# Shaping an antibody Fv against a Pseudomonas chemotaxis protein

A phenylalanine lies on a helix of the target, a chemotaxis protein from Pseudomonas, offering an aromatic ring right beside an arginine. The helical surface around it mixes hydrophobic patches with charged and polar side chains.

Target sequence: MSNATRNQMAVVLNQLDELRGSVNELFRLELAEVTELTGHQTVDDKQSIAQCFATLEASIVDMEQTLAMLAEATEQRGAV

Starting Fv: VH: QITLKESGPTLVKPTQTLTLTCTVSGFSVVLYKMHWIRQPPGKALEWLGVIKYFDDKKYNAAFMSRLTITKDNSKNQVVLTMNNMDPVDTATYYCARSESRDYLLDYWGQGTLVTVSS VL: DIQMTQSPSSLSASVGDRVTITCKASQDLVLYLAWYQQKPGKAPKLLIYDAYNRHTGVPDRFSGSGYGTDFTFTISSLQPEDIATYFCQQTYKIPLTFGQGTKLEIK

This is the structural model for those sequences.
């Protein structure tokens, strides 16, 4: 794998980490609105929000794993 | 079936270097983040560090100066090296993987007790 | 570092009882807290993640709740196979930190 390719994969991985941070901040804001603004939201509402954000996290993980798989395949094949 | 198994010496003398190997099956160390955690007798678990995608590593600052975590993708193994062992480092050592979060440890090994004494 | 304070340290209950364990964090975790079960000589087992979500294959009697700094783990009807140590972990930031555990026994 070339240095340029390796560097670009690192850039993409860093962007996914930034996206995870943004998703986590959105999660915090959504949960705060349910808890504070309505004052009497049930456990079911918090569970529903947690499940939605678990799905968003799974998508980020899928992209990270796909990128890791691509990097491994590129190293094994060498430079064609 | 996902399994993790820690192996290495169970007795280490003070000042020696500990090397532990985590051998996994049911998943690839390429695709997951791998952690080392320890538990001293009668105390809470202590996180030691993680090796992520592309060999990106993060260590607990308390151990950073004497820790190295590496992985061997072809053997599906993760290796902990800890220098300058001291009797206070006596603990059960665990490897674990991260699932959908950087820091959620969904599968663990059963652990190996390492005793540090003269 | 985020300190995790778990209580009680030990607990004795009868089969069929409702069991509750609490975990407090020194910093806001939002929902980034997990609960684990560990039996002697065995690997820890993930039960609850993101404070509320059961991991795959975990029975319905196990549940979690909370947000921010105060979290609760509940076994709705204690079974004999639930004898174990239970501990919380914050999944929010490094260094990862853990509660000291609650040893659960059947009387």
């Amino acid at each position: 794998m070339s240095n340029a390719t390796r560097n670009q994969m690192a850039v993409v991985l860093n962007q996914l980490d930034e996206l995870r941070g943004s998703v986590n901040e959105l999660f915090r804001l959504e949960l705060a609105e349910v808890t504070e603004l309505t004052g009497h939201q049930t456990v079911d509402d918090k569970q529903s929000i947690a499940q939605c954000f678990a799905t968003l996290e799974a998508s980020i993980v899928d992209m990270e794993q796909t990128l890791a798989m691509l990097a491994e395949a590129t190293e094994q094949r060498g430079a064609v | 079936q996902i399994t993790l198994k820690e192996s290495g010496p169970t007795l280490v003398k003070p000042t020696q270097t500990l090397t532990l190997t985590c051998t996994v099956s049911g998943f690839s160390v390429v695709l997951y983040k791998m952690h080392w955690i320890r538990q001293p007798p009668g105390k809470a678990l202590e996180w030691l560090g993680v090796i992520k995608y592309f060999d990106d590593k993060k260590y607990n600052a308390a151990f950073m100066s004497r820790l190295t975590i590496t992985k061997d993708n072809s053997k599906n193994q993760v290796v902990l090296t800890m220098n300058n062992m001291d009797p206070v480092d006596t603990a059960t050592y665990y490897c674990a993987r991260s699932e959908s979060r950087d820091y959620l440890l969904d599968y663990w090994g059963q652990g190996t007790l390492v005793t540090v004494s003269s | 570092d985020i300190q995790m304070t778990q209580s009680p340290s030990s607990l004795s209950a009868s089969v069929g009882d409702r069991v509750t364990i609490t975990c407090k964090a020194s910093q806001d975790l939002v929902l980034y807290l997990a609960w684990y079960q560990q039996k002697p000589g065995k690997a820890p087992k993930l039960l609850i993640y993101d404070a509320y979500n059961r991991h795959t294959g975990v029975p319905d009697r196990f549940s979690g709740s909370g947000y921010g700094t105060d979290f609760t783990f509940t076994i709705s009807s204690l079974q004999p196979e639930d004898i174990a140590t239970y501990f919380c972990q914050q999944t929010y930031k490094i260094p990862l930190t853990f509660g000291q555990g609650t040893k659960l026994e059947i009387k």

All structures and outcomes here are computed predictions, and none comes from an experiment. Binder residues carry the prefix VH or VL, and numbering is sequential along each chain. Each candidate is made from the parent, the best design so far, and compared with it.

## 1. VH E99A

VH E99A, in CDR-H3, gives a better predicted binder. The glutamate only grazes target V61, and the alanine is similarly peripheral to target V61, E64 and Q65. Nearby, VH R101 gains a salt bridge with target E57. Removing an acid with no target partner may help the loop sit against this acidic stretch. The mutation is kept.

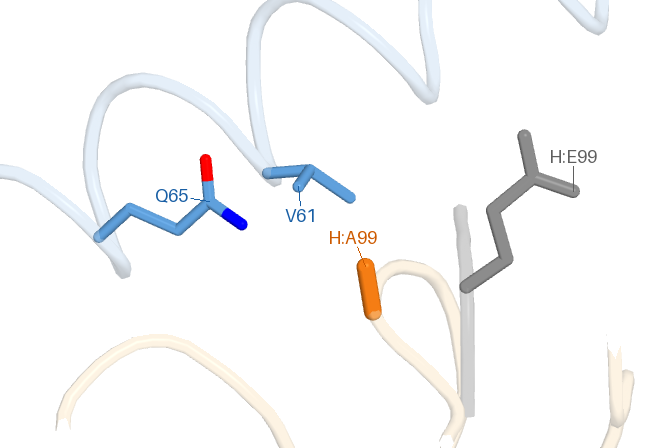
VH E99A near target V61 and Q65, with the old side chain in gray, the new one in orange and target residues in blue. The close-ups each come from a single predicted structure, whose polar contacts are dashed; the text counts only contacts that most of the models share.

## 2. VL V30I

VL V30I, in CDR-L1, is predicted to stabilize the complex. Valine rests against target R28 alone, while isoleucine, one carbon larger, also reaches N24 and F27. VL D28 and VL Y92 add packing on the same patch, although VH R101 loses its new salt bridge. Fuller coverage of the aromatic ring and its neighbors probably explains the gain, and this candidate becomes the parent.

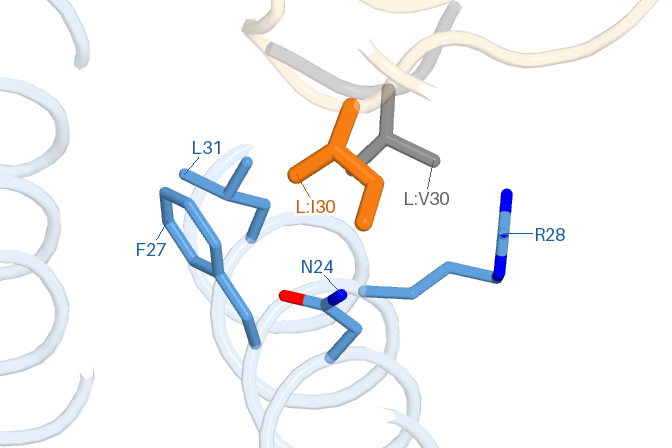
VL V30I with target N24, F27, R28 and L31.

## 3. VL Y52M

With VL Y52M, in CDR-L2, the prediction is essentially unchanged. Tyrosine skims target V43 and Q47, whereas the flexible methionine settles against Q47. That contact apparently offers no net benefit, so the parent stays.

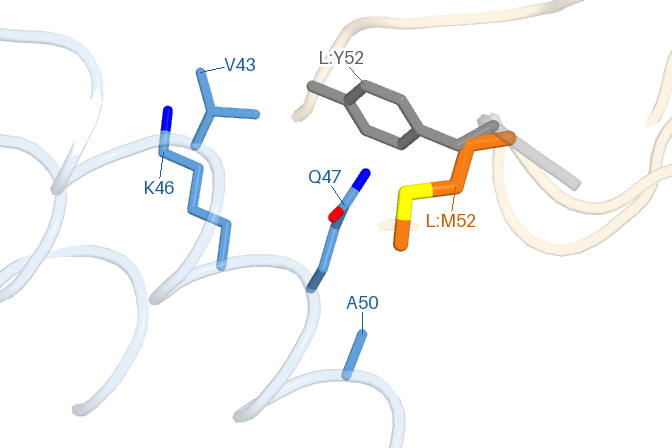
VL Y52M with target V43, K46, Q47 and A50.

## 4. VH F54I with VL D28W, I30W and Y32F

Combining VH F54I with VL D28W, I30W and Y32F makes a far poorer predicted binder. In the parent, VH F54 in CDR-H2 covers target M9, L13, L67 and A71. VL D28 forms a salt bridge with target R28, and VL Y32 hydrogen-bonds to target N24.

The mutations remove both polar groups and put two bulky tryptophans into CDR-L1, which may crowd it. The candidate cannot be placed reliably on the target, so its contacts are unknown and no single mutation can be blamed.

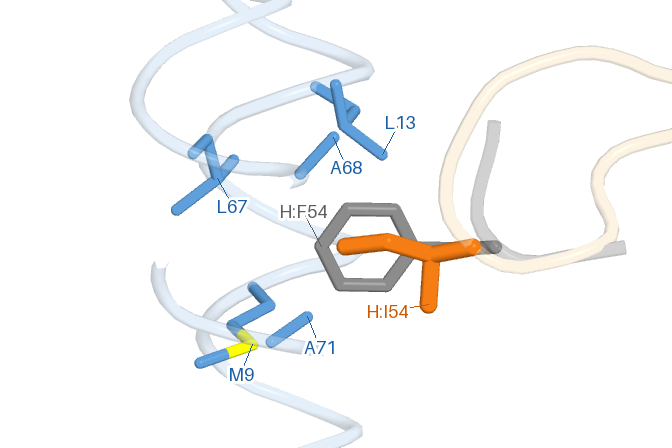
VH F54I with target M9, L13, L67, A68 and A71.

## 5. VH Y53K and S100R

The pair VH Y53K and S100R comes out far behind in the prediction. The parent's VH Y53, in CDR-H2, lies against target E64 and A68, while VH S100 in CDR-H3 hardly reaches target E57 and V61. Positive charges might seem suited to those glutamates, yet no dependable binding geometry emerges. Losing the tyrosine's flat packing surface and having to fit a long arginine are both possible costs.

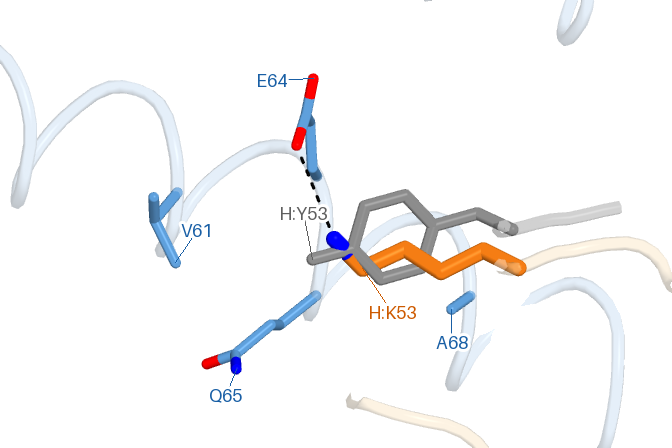
VH Y53K with target V61, E64, Q65 and A68.

## 6. VH V30T, R101Q and D102G with VL Y92A

Together, VH V30T, R101Q, D102G and VL Y92A are predicted to destabilize the complex greatly. In CDR-H1, VH T30 gives up packing on target A68 and hydrogen-bonds to E72, while VH Q101 moves against target E57.

However, glycine at VH 102 removes a salt bridge with target R20. Alanine at VL 92, in CDR-L3, loses packing on target N24 and a hydrogen bond to R28, and the VL D28 salt bridge also disappears. These scattered losses seem to outweigh the gains.

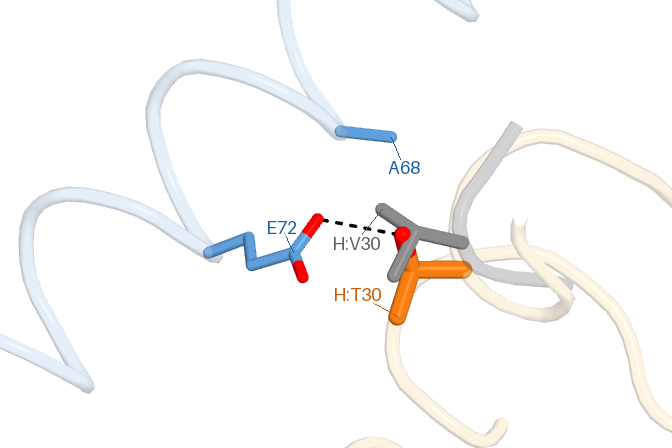
VH V30T with target A68 and E72.

## 7. VL D28Y

VL D28Y yields a poorer predicted binder. Aspartate both touches target R28 and pairs with its charge, whereas tyrosine keeps only the packing. VL Y92 also slips off target N24. A neutral ring appears to be an inadequate substitute for a small acid beside this arginine.

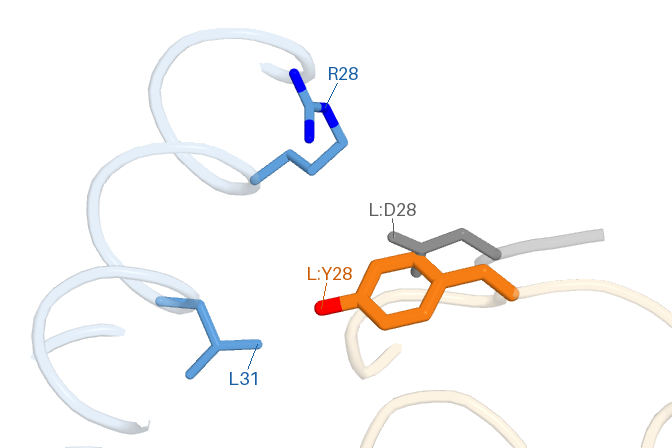
VL D28Y with target R28 and L31.

## 8. VH V30K, K33Y and R101L with VL L31W

The candidate carrying VH V30K, K33Y, R101L and VL L31W falls far behind in the prediction. In the parent, VH V30 contacts target A68 and E72, VL L31 meets target F27, and VH R101 makes only glancing contact. VH K33 sits near the like charge of target R20, so replacing it could relieve repulsion. The modelled complex is too uncertain to show whether that happens, or which mutation does the damage.

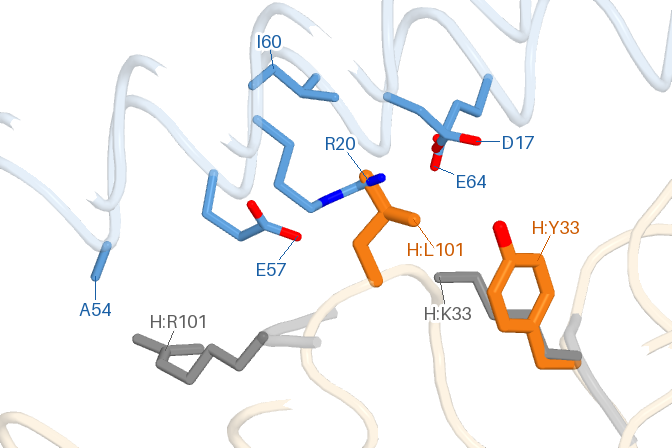
VH R101L and K33Y, laid onto the parent's pose, with target D17, R20, A54, E57, I60 and E64.

## 9. VH V30N, F54L and S100E with VL Y52F

The set of VH V30N, F54L, S100E and VL Y52F comes out ahead in the prediction. VL F52 packs against target Q47 and A50, where tyrosine made little contact. VH L54 keeps target M9 and L13 but gives up L67 and A71. VH N30 touches the target more lightly than valine did, VH E100 stays peripheral, and VH L31 gains contact with target A68.

Better-fitting hydrophobic contacts may be responsible, though the credit cannot be divided. All four mutations pass into the new parent.

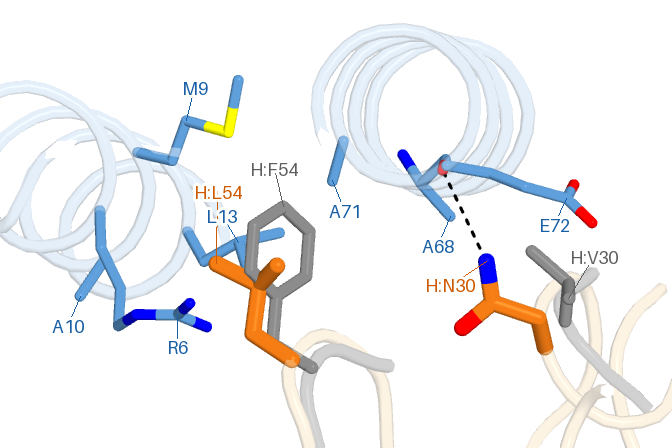
VH F54L and V30N with target R6, M9, A10, L13, A68, A71 and E72.

## 10. VL I30L

VL I30L is predicted to destabilize the complex. Leucine retains target N24, F27 and R28 and even adds target L31. Yet target R28 loses both its salt bridge with VL D28 and its hydrogen bond with VL Y92, and VH D102 comes near the like charge of target E64. Moving the side chain's branch point seems to disturb polar contacts worth more than the extra packing.

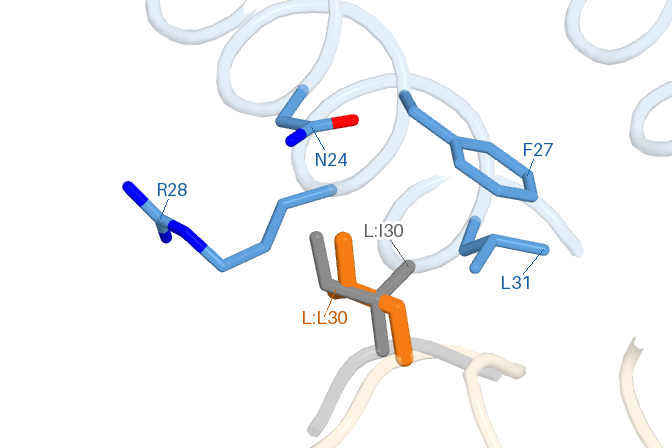
VL I30L with target N24, F27, R28 and L31.

## 11. VH K33R and L54F

VH K33R with L54F produces a much poorer predicted binder. Arginine behaves like the lysine, pairing with target E64 while remaining close to target R20. Phenylalanine adds target L67, A68 and A71 to the leucine's contacts, but VH Y53 loses target L13. The contacts do not explain so large a drop, especially as earlier parents carry this phenylalanine.

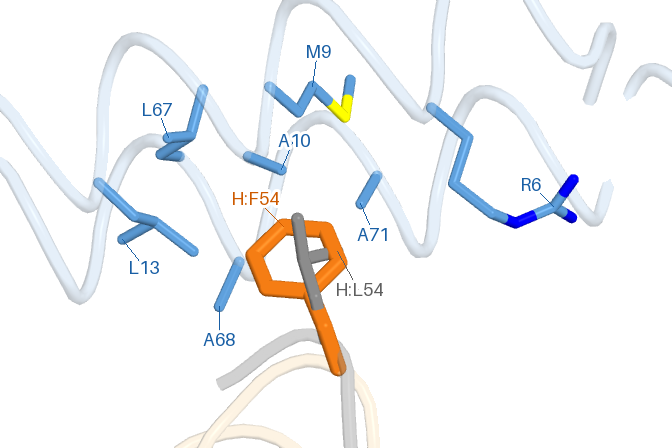
VH L54F with target M9, L13, L67, A68 and A71.

## 12. VH L31N and L54R

VH L31N and L54R put the candidate far behind in the prediction. VH L31, in CDR-H1, packs against target A68 and M69 and makes a backbone hydrogen bond to Q65, all of which fade with asparagine. VH R54 leaves target M9 and L13 and lies near the positive target R6. Both mutations place polar groups at hydrophobic patches, so both plausibly contribute.

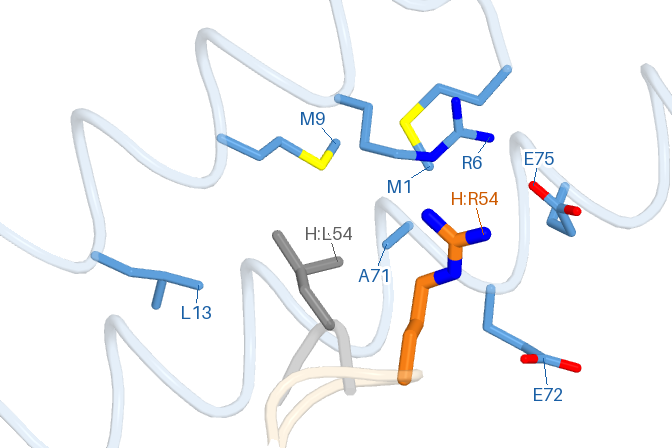
VH L54R with target R6, M9, L13, A71 and E72.

## 13. VH Y53H with VL D28W

Pairing VH Y53H with VL D28W is predicted to destabilize the complex severely. The smaller histidine keeps target A68 but loses L13 and E64. Tryptophan leans on target R28 without replacing the salt bridge. VH L31, VL L31 and VL Y92 each lose a contact, though VL Y67 gains one. The interface appears to loosen on both chains.

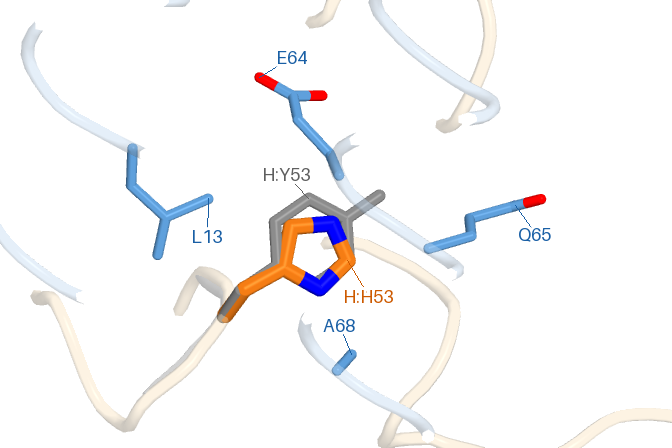
VH Y53H with target L13, E64, Q65 and A68.

## 14. VH E100S and D102V

VH E100S and D102V make a better predicted binder. The restored serine is as peripheral as the glutamate. Valine gives up the salt bridge with target R20 but still packs against it, and gains a backbone hydrogen bond to target E57. VH N30 now engages target A68 and E72, while VH K33 loses its salt bridge and VL Y92 its hydrogen bond.

Removing two acids near target E57 and E64 may repay these losses. Both mutations are carried forward.

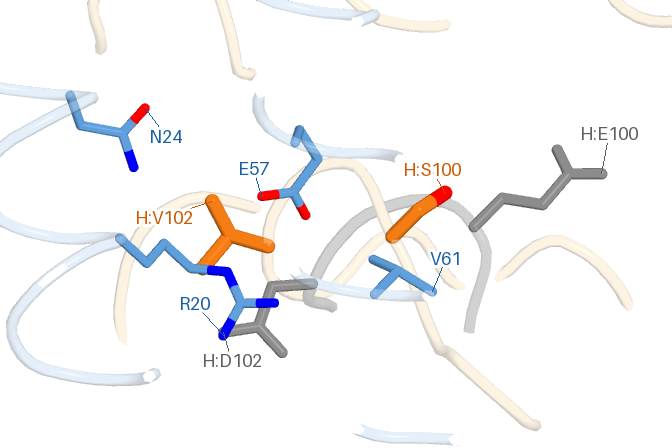
VH D102V and E100S with target R20, N24, E57 and V61.

## 15. VH K52D with VL L31P

With VH K52D and VL L31P, the Fv is a far poorer predicted binder. VH K52, in CDR-H2, forms a salt bridge with target D17, and the charge-reversed aspartate finds no lasting partner. Proline keeps target F27 but loses target L31, and it may also constrain CDR-L1. Either mutation could account for the drop.

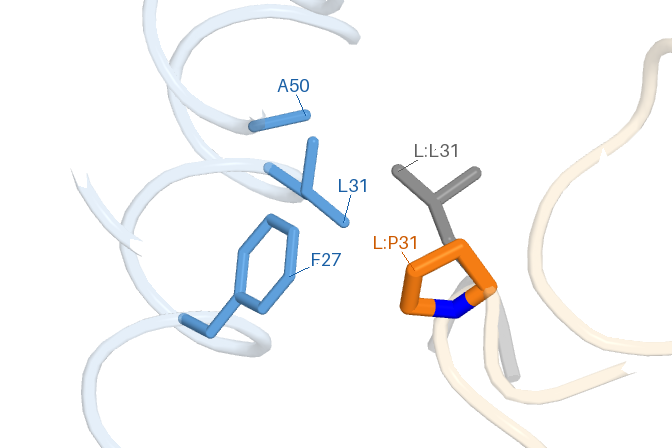
VL L31P with target F27, L31 and A50.

## 16. VH L31G

VH L31G comes out far behind in the prediction. Glycine merely brushes target A68, the leucine's packing and backbone hydrogen bond are gone, and the Fv adopts a different pose. This single mutation suggests that the leucine helps hold the whole binder in position.

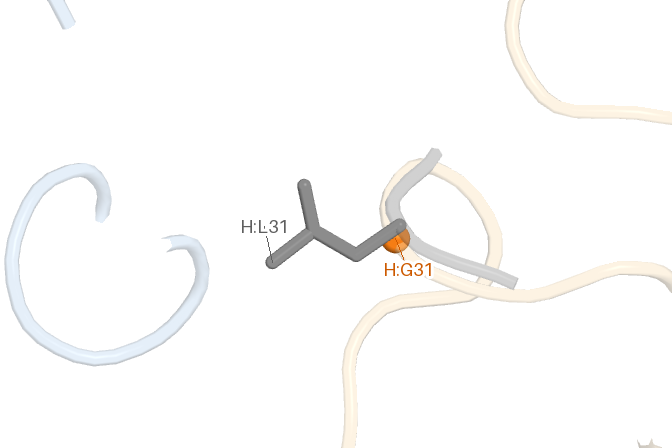
VH L31G, with the parent laid onto the new pose and no target residue near enough to draw.

## The final design and what the target wants

Candidate 14 is the best overall, a far better predicted binder than the start, with a confidently modelled interface. It carries VH V30N, F54L, E99A and D102V, plus VL V30I and Y52F.

Final Fv: VH: QITLKESGPTLVKPTQTLTLTCTVSGFSVNLYKMHWIRQPPGKALEWLGVIKYLDDKKYNAAFMSRLTITKDNSKNQVVLTMNNMDPVDTATYYCARSASRVYLLDYWGQGTLVTVSS VL: DIQMTQSPSSLSASVGDRVTITCKASQDLILYLAWYQQKPGKAPKLLIYDAFNRHTGVPDRFSGSGYGTDFTFTISSLQPEDIATYFCQQTYKIPLTFGQGTKLEIK

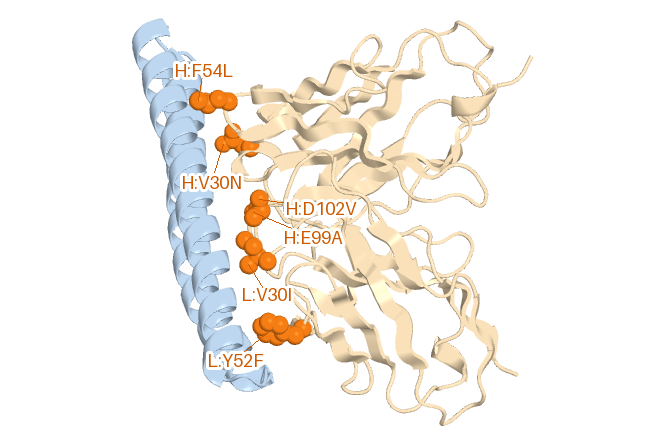
The final complex, with the target in pale blue, the binder in pale orange and side chains that differ from the start as orange spheres.

On VH, the predictions favor leucine at 31 against target A68 and M69. With less certainty, because these positions change only alongside others, they favor tyrosine at VH 53, leucine at VH 54 on target M9 and L13, and lysine at VH 52 opposite target D17. CDR-H3 fares best with small, neutral residues at VH 99, 100 and 102.

On VL, they favor isoleucine at 30 over target N24, F27 and R28, with aspartate at VL 28 beside the arginine. VL L31, Y32 and Y92 complete that patch in the best design, and VL F52 covers target Q47 and A50.

The predictions argue against glycine at VH 31, polar replacements on the hydrophobic patches, an acid facing target D17, and new bulky rings in CDR-L1. They tend to reward added packing when it preserves the contacts of neighboring residues.